Scientist: The target is a signal peptide protein from Rhodopirellula maiorica, possibly just one domain of it: MLFSLTCVACVFAYTAQSNELTDASKVPRYTTSAIGKELLQTLDIAFSLRLAEYKEGRAGVEHAIRLNTKLYQEQIGAADGKSRRLVAENYLKRAKEIETIAKINLDNGTGTSQELFEAKAGRLSATLELAKF

The starting antibody Fv is: VH: QVQLVQSGAEVKKPGSSVKVSCKAFGGTSSIPSISWVRQAPGQGLEWMGRINTDNGKTNYAQKFQGRVTLIADKSTNTAYMELSSLRSEDTAVYYCAGLPGSSSYRHGMIWGQGTMVTVSS VL: DIQMTQSPSSLSASVGDRVTITCRASQGIGRRLAWYQQKPEKAPKSLIYAADRLVSGVPSRFSGSGSGTDFTLTISSLQPEDFATYYCQQIYSAPWTFGGGTKVEIK

Predicted structure:
């Protein structure tokens, strides 16, 4: 376990994991290898870190959208049939969060209408994915 | 890259109004929000308000609420600041400033050159 | 409104000195803080955005740090052209208030 709380990487992982754990009731079951499970965990942490950077104006909206999509693509491919709807619901939840941040940025004058429309398109795309299940 | 060019200096009498323009030139990036900032002689920077250039929505600092009006004309890429009921305390350099472009997380604020407004009898 | 307290109000330093200027927000603003340099008779020039990101073309001797309420601008080796007044600004919530400024004078 590389997760000593005394290292900088461990502090970042802890912070990102704390954000994800607020929604622990929505943990899908996956049927994949040990490497596959590590990939999903790594992408989940990477998304959480990217979203935090976007909230702080340190990253563009396109980076958060791209990583949300990648995380979903790997999750849906590994999810058992019973978990696929939950995976799609969580994808939509993350897309809604990105759109909320884009709207706040627009209202504060630190973001653009184009960024909001990109985030809205991401939410609508996730809505269509959920409709498949 | 994108430049903000402001209208020329003004000399005004107390009780009158002033309207300062700020036109965006160059580049392909839009400026989604224009702020107005003033600086009295020898003093610091004071934020007055901002306008969203897409929808015209404004936020004003409380000190200027009721006296300042911000306008954006997207067809000409020009923002305007009108300050009414001028007093001698309004003597200052007035700047427009904005953040260029969407996804512009690597950009700093772009500033106009400033417009001196002198209010005297 | 978010108050921005900047210190010191002025300082004198020699060429080559390390200079540190601080800015404190009255509430958390994340990293939505900018630093500006202003020379006499000139418009402000952007130095730092997002608390610690250097604006393109700004010399690497300038750096920013901090998050939340406490922020720092550092000039690692002061140069003659760095004589100026420096301002912080929060862009977290309107009104986008400025710090009071720090005048840096070269000895």
């Amino acid at each position: 376990m590389l997760f000593s709380l005394t290292c900088v990487a461990c502090v970042f992982a802890y912070t990102a994991q704390s954000n994800e754990l607020t929604d622990a009731s929505k943990v899908p079951r996956y049927t994949t290898s040990a490497i596959g499970k590590e990939l999903l965990q790594t992408l989940d942490i990477a998304f959480s870190l990217r979203l935090a950077e976007y909230k702080e104006g340190r990253a563009g909206v396109e980076h958060a959208i791209r990583l949300n999509t990648k995380l979903y693509q790997e999750q849906i491919g590994a999810a058992d049939g019973k978990s696929r709807r939950l995976v799609a619901e969580n994808y939509l939840k993350r897309a809604k969060e990105i759109e909320t941040i884009a709207k706040i940025n627009l209202d504060n004058g630190t973001g653009t209408s184009q960024e909001l429309f990109e985030a809205k398109a991401g939410r609508l795309s996730a809505t269509l994915e959920l409709a498949k299940f | 890259q994108v430049q903000l060019v402001q209208s020329g200096a003004e000399v005004k009498k107390p009780g009158s109004s002033v309207k300062v323009s700020c036109k965006a030139f160059g580049g392909t990036s839009s400026i989604p929000s224009i702020s107005w900032v003033r600086q009295a002689p020898g003093q610091g920077l004071e934020w007055m308000g901002r306008i969203n250039t897409d929808n015209g929505k404004t936020n004003y600092a409380q000190k200027f609420q009721g006296r300042v009006t911000l306008i954006a004309d997207k067809s000409t890429n020009t923002a305007y600041m009108e300050l009414s009921s001028l007093r001698s305390e309004d003597t200052a350099v007035y700047y427009c400033a904005g953040l260029p472009g969407s996804s512009s997380y690597r950009h700093g604020m772009i500033w106009g050159q400033g417009t001196m407004v002198t209010v005297s009898s | 409104d978010i108050q921005m307290t900047q210190s010191p109000s002025s300082l004198s330093a020699s060429v080559g000195d390390r200079v540190t200027i601080t800015c404190r927000a009255s509430q958390g603003i994340g990293r939505r803080l900018a630093w500006y340099q202003q020379k006499p008779e000139k418009a402000p020039k952007s130095l730092i955005y997002a608390a610690d990101r250097l604006v393109s073309g700004v010399p690497s001797r300038f750096s920013g740090s901090g998050s939340g309420t406490d922020f720092t601008l550092t000039i690692s080796s002061l140069q003659p052209e760095d004589f100026a007044t420096y301002y912080c600004q929060q862009i977290y919530s309107a009104p986008w208030t400025f710090g009071g400024g720090t005048k840096v004078e070269i000895k």

Colleague: All structures and outcomes here are computed, so gains and losses reflect predictions about the interface, not measured affinities.

Scientist: Numbering each chain sequentially, with H: for heavy and L: for light, the first step is H:R50K + H:S102H + L:R53D. H:R50 hydrogen-bonds to the target's D107 backbone and rests against N108 and G109. H:S102 touches target E115, while L:R53 lies against target R58 and bonds to its backbone. What happens?

Colleague: A large predicted loss, with no reliable binding pose. Aspartate might seem a better neighbour for R58, but the shorter replacements may fail to reach the backbone as both arginines did. No single edit can be blamed.

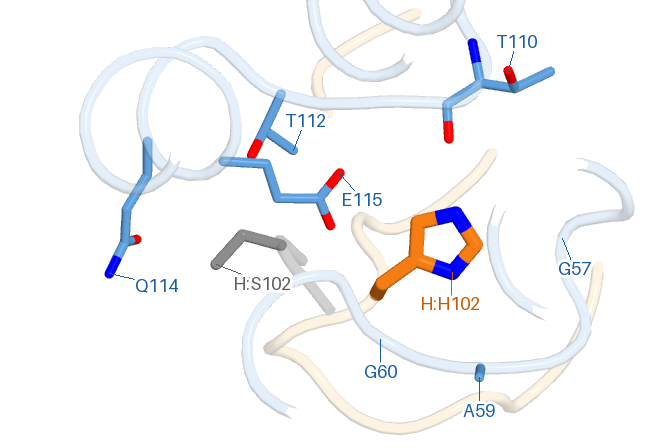
H:S102H laid onto the parent's pose near target T110, T112 and E115, with the old side chain gray, the new one orange and target residues blue. The close-ups each come from a single predicted structure, whose polar contacts are dashed; only those that persist from model to model count as bonds in the text.

Scientist: What about H:S33L alone? The serine sits against target G109.

Colleague: That is expected to hurt badly, and the model cannot settle on a complex. Glycine lets a partner come right up to the backbone, where a branched, nonpolar leucine may fit poorly.

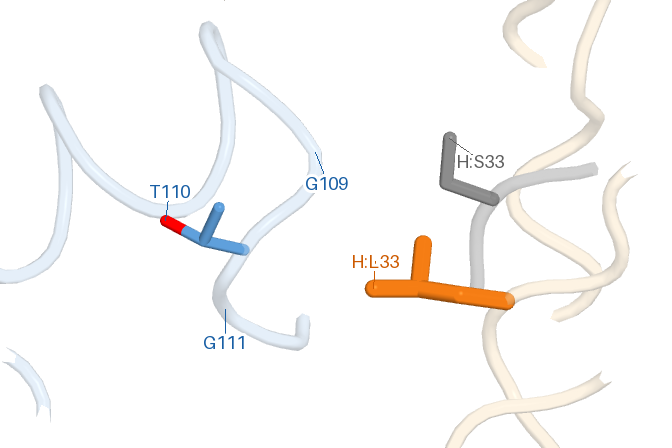
H:S33L beside target G109, T110 and G111.

Scientist: H:H107K changes a CDR-H3 histidine that has no consistent contact with the target. Does it matter?

Colleague: The prediction is essentially level, so the parent sequence stays. Lysine makes no consistent contact either. Elsewhere, H:R106 gains a salt bridge to target E115 and L:W96 stops packing against target N108, perhaps an even trade.

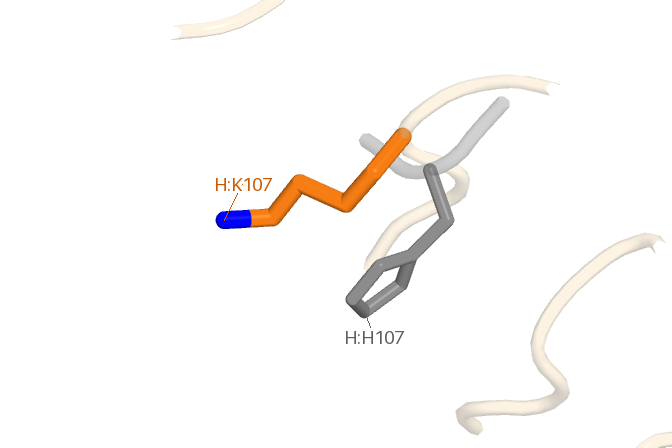
H:H107K, with no target residue near enough to draw.

Scientist: And L:R31I? This CDR-L1 arginine forms a salt bridge with target E56 and also leans on the like-charged R58.

Colleague: The predicted loss is large, leaving no trustworthy pose. Isoleucine removes the charge clash, but its branched hydrocarbon offers nothing polar to a charged patch, which may be the difficulty.

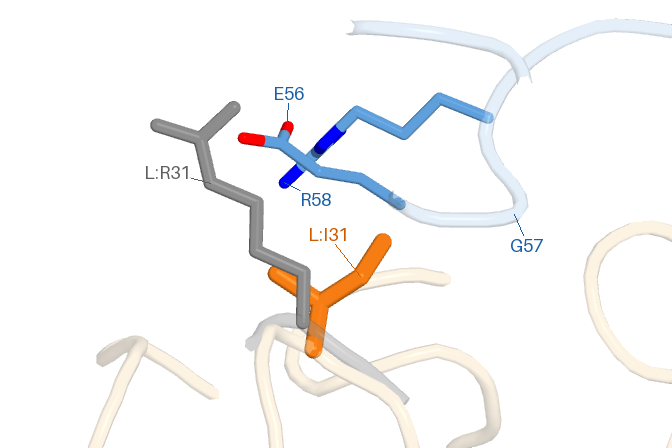
L:R31I near target E56, G57 and R58.

Scientist: Take H:P32Q + L:D52Q. The proline touches target T112, and the aspartate makes a salt bridge with target R58.

Colleague: Together they are expected to hurt severely, and the placement becomes uncertain. Neutral glutamine cannot keep that salt bridge, and replacing proline may loosen CDR-H1. Either could contribute.

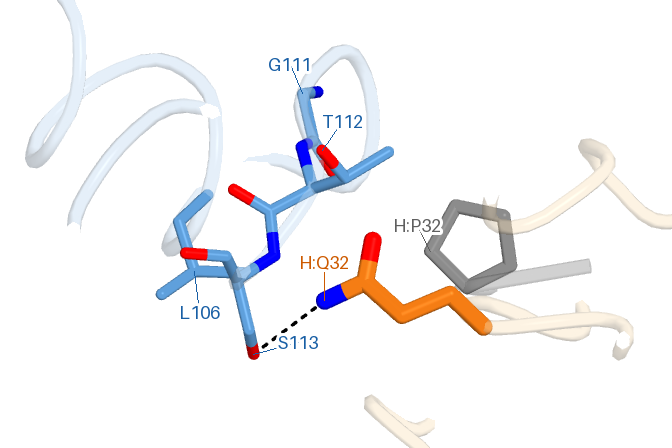
H:P32Q near target G111, T112 and S113.

Scientist: How does H:L99E + H:Y105V + L:Y92W fare? H:L99 touches target T110, H:Y105 covers target R58, A59 and G60, and L:Y92 bonds through its backbone to target N108.

Colleague: Another large predicted loss, without a dependable pose. Glutamate may bury a charge beside T110, and valine probably cannot cover what a ring did, though the three effects cannot be separated.

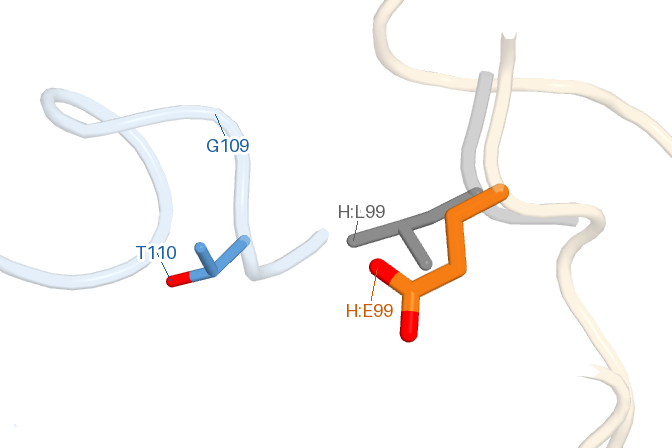
H:L99E laid onto the parent's pose beside target G109 and T110.

Scientist: Then H:S104N + L:D52E. The serine has no regular target contact, and L:D52 is the partner of target R58.

Colleague: The pair is expected to hurt, and its pose is unresolved. Glutamate keeps the charge, but its extra length may spoil the salt bridge's geometry. The asparagine could equally be responsible.

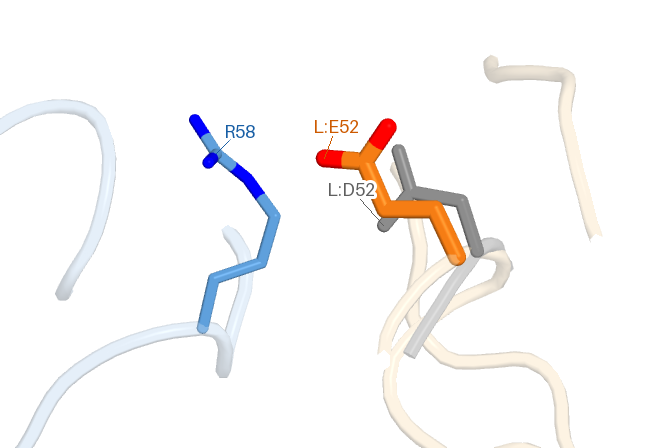
L:D52E beside target R58.

Scientist: What of H:L99G + L:R31V + L:R32P? H:L99 meets target T110, and L:R31 meets target E56 and R58. L:R32 touches E56 and hydrogen-bonds to the target's K55 backbone, N105 and T110.

Colleague: A heavy predicted loss follows, with no credible arrangement of the complex. The edits strip out a packing side chain and two hydrogen-bond donors at once, and proline may also distort CDR-L1.

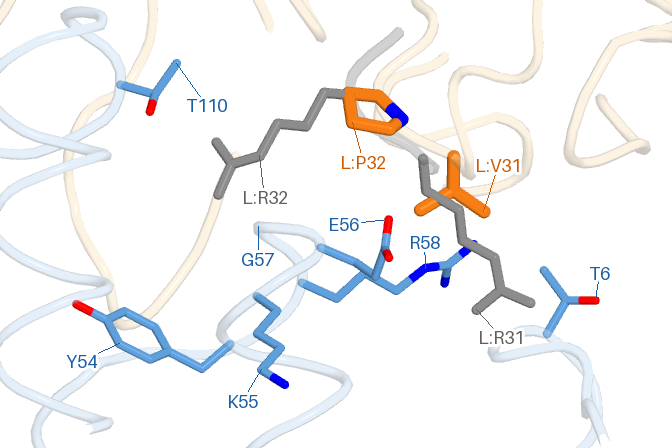
L:R32P and L:R31V near target K55, E56, R58 and T110.

Scientist: H:D54E lengthens a CDR-H2 acid that hydrogen-bonds to target S113. Any effect?

Colleague: No real predicted change, and it is not carried forward. Glutamate keeps the bond, suggesting that either length fits. H:S104 adds a hydrogen bond to the target's T110 backbone and H:Y105 adds one to target E62, with no evident benefit.

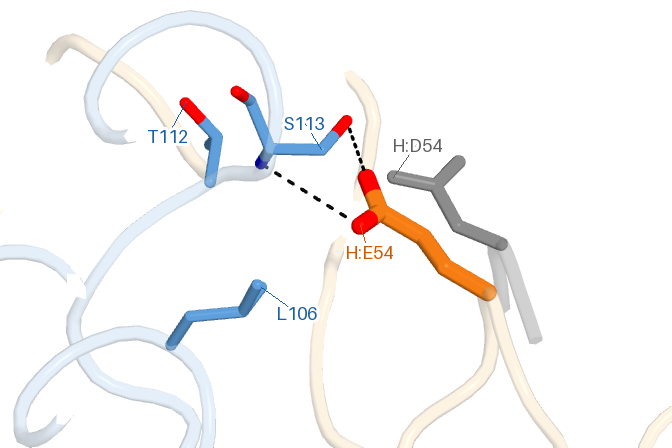
H:D54E near target L106, T112 and S113.

Scientist: Consider H:S102G + L:R32K. The serine touches target E115, and the arginine reaches target K55, E56, N105 and T110.

Colleague: This is a predicted gain, and both edits enter the parent sequence. H:G102 only grazes target T110 to T112. L:K32 keeps E56 and N105 and adds G57, giving up the bonds to K55 and T110. Meanwhile H:S104 settles against T110, and L:R31 forms a backbone-to-backbone hydrogen bond with E56. Smaller side chains may let the loops seat better, but neither edit can take the credit alone.

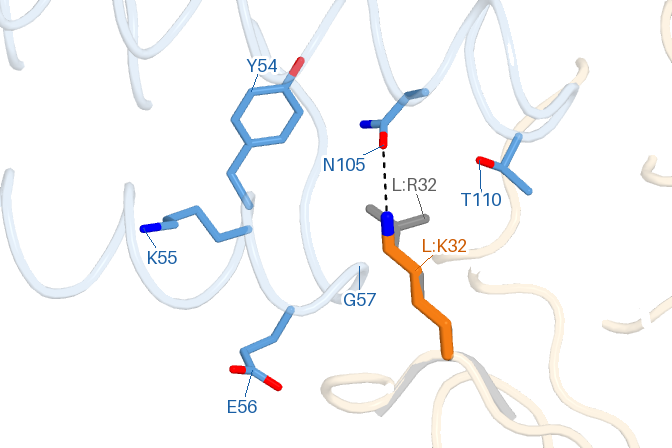
L:R32K among target K55, E56, G57, N105 and T110.

Scientist: On that parent sequence, what does H:P32L + H:Y105F do? The proline now just brushes target T112, and the tyrosine still covers target R58 to G60.

Colleague: It comes out about even in the prediction, so neither edit is kept. Leucine packs against target T110 and T112, while phenylalanine holds R58 and A59 but loses G60. H:D54 regains its bond to target S113, but the new contacts of H:S104 with T110, L:R31 with the E56 backbone and L:K32 with G57 disappear. The tyrosine hydroxyl seems dispensable in this pairing.

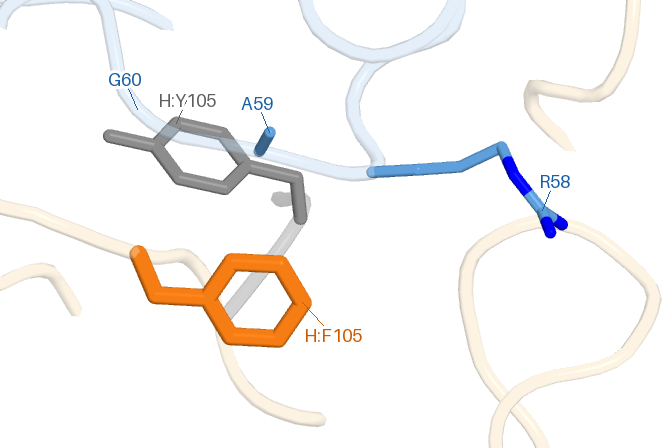
H:Y105F beside target R58, A59 and G60, with the parent laid onto the new pose.

Scientist: L:Y92V replaces a CDR-L3 residue that bonds to target N108 through its backbone. Does the side chain count?

Colleague: Apparently so, since the result is a predicted loss. Valine keeps that bond, but L:I91 and L:A94 lose their backbone bonds to N108, and H:R50 comes away from target G109. Tyrosine may support the loop shape that holds N108.

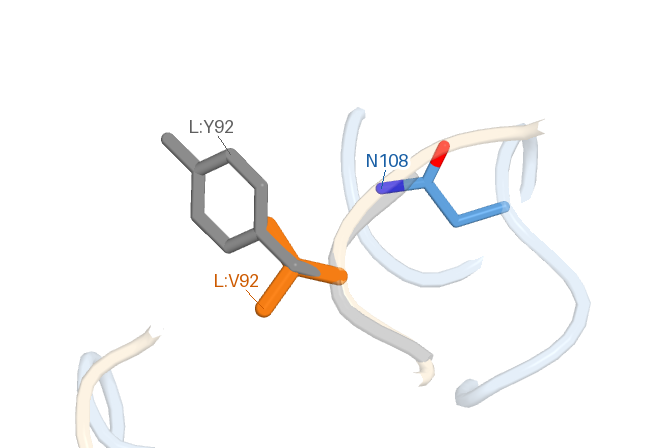
L:Y92V beside target N108.

Scientist: What about L:R31S? In the current parent sequence, the arginine bonds to the target's E56 backbone and touches E56 and R58, with no salt bridge.

Colleague: It is expected to help and is carried forward. Serine keeps the backbone bond and the R58 contact while removing a positive charge beside R58. Unlike isoleucine, it is small and polar, which probably suits this patch, though isoleucine was tried while there was still a salt bridge to lose.

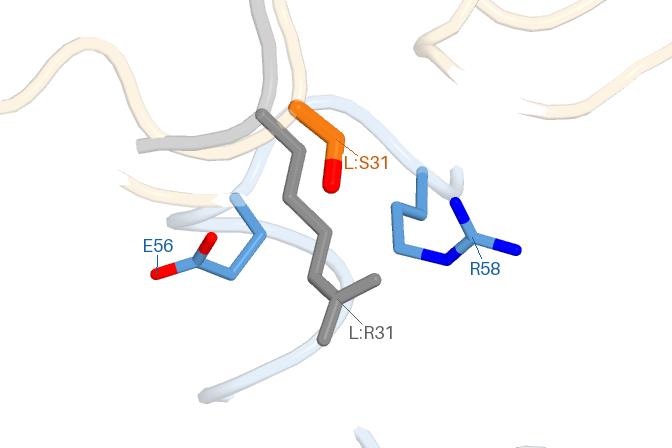
L:R31S between target E56 and R58.

Scientist: And H:S33N + L:G30L + L:V55Q? H:S33 sits against target G109, L:G30 skims target E56, and L:V55 has no lasting target contact.

Colleague: A predicted gain, so all three join the parent sequence. H:N33 keeps the G109 contact, perhaps fitting where leucine did not because it is polar. L:L30 packs against E56, and L:Q55 still makes no regular contact. L:S31 exchanges its backbone-to-backbone bond with E56 for other hydrogen bonds to that residue, while H:R50 lets go of target N108. Better coverage of E56 is a plausible reason, but no edit is isolated.

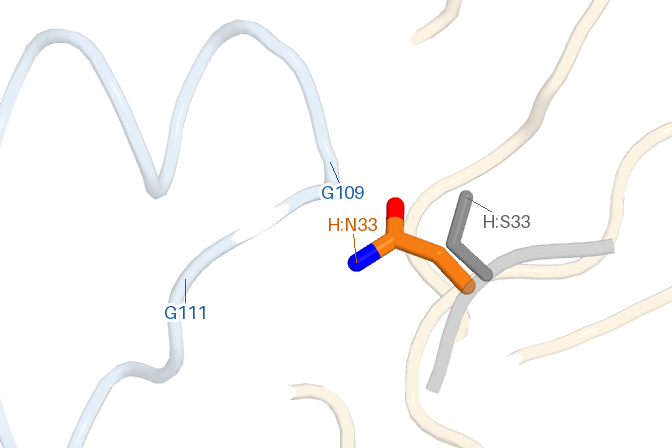
H:S33N near target G109 and G111.

Scientist: Which design is best overall?

Colleague: That one, combining H:S33N + H:S102G + L:G30L + L:R31S + L:R32K + L:V55Q. It is a large predicted gain over the start, although confidence in its interface is only moderate. Its sequence is: VH: QVQLVQSGAEVKKPGSSVKVSCKAFGGTSSIPNISWVRQAPGQGLEWMGRINTDNGKTNYAQKFQGRVTLIADKSTNTAYMELSSLRSEDTAVYYCAGLPGGSSYRHGMIWGQGTMVTVSS VL: DIQMTQSPSSLSASVGDRVTITCRASQGILSKLAWYQQKPEKAPKSLIYAADRLQSGVPSRFSGSGSGTDFTLTISSLQPEDFATYYCQQIYSAPWTFGGGTKVEIK

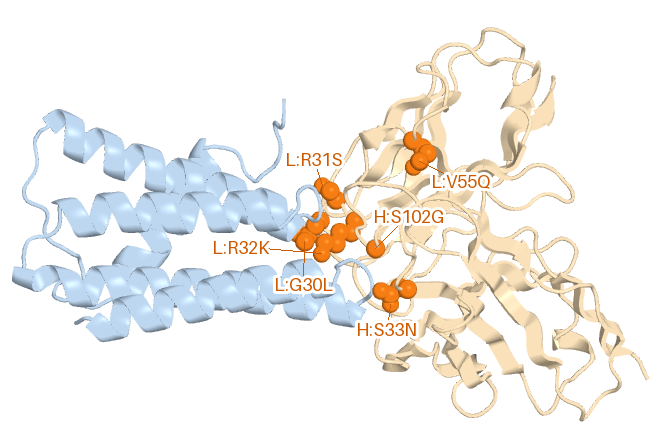
The whole final complex, with the target pale blue, the binder pale orange and side chains that differ from the start as orange spheres.

Scientist: So what does this target want from a binder?

Colleague: The predictions favor gripping two stretches where a helix runs into a loop. At target E56 to G60, they favor a small polar residue at L:31, an aromatic ring at H:105, and keeping L:D52 and L:R53 against R58. The best design also packs L:L30 against E56.

At target D107 to T110, H:R50 bonds to the D107 backbone and H:K57 forms a salt bridge with that residue. The backbones of L:I91, L:Y92 and L:A94 hold N108, L:W96 lies across N108 to T110, and a compact polar residue suits H:33. Glycine at H:102 and lysine at L:32 are favored as a pair.

The predictions argue against leucine at H:33, isoleucine at L:31 and valine at L:92, all branched and nonpolar. They also discourage replacing several contact residues with very different chemistry at once.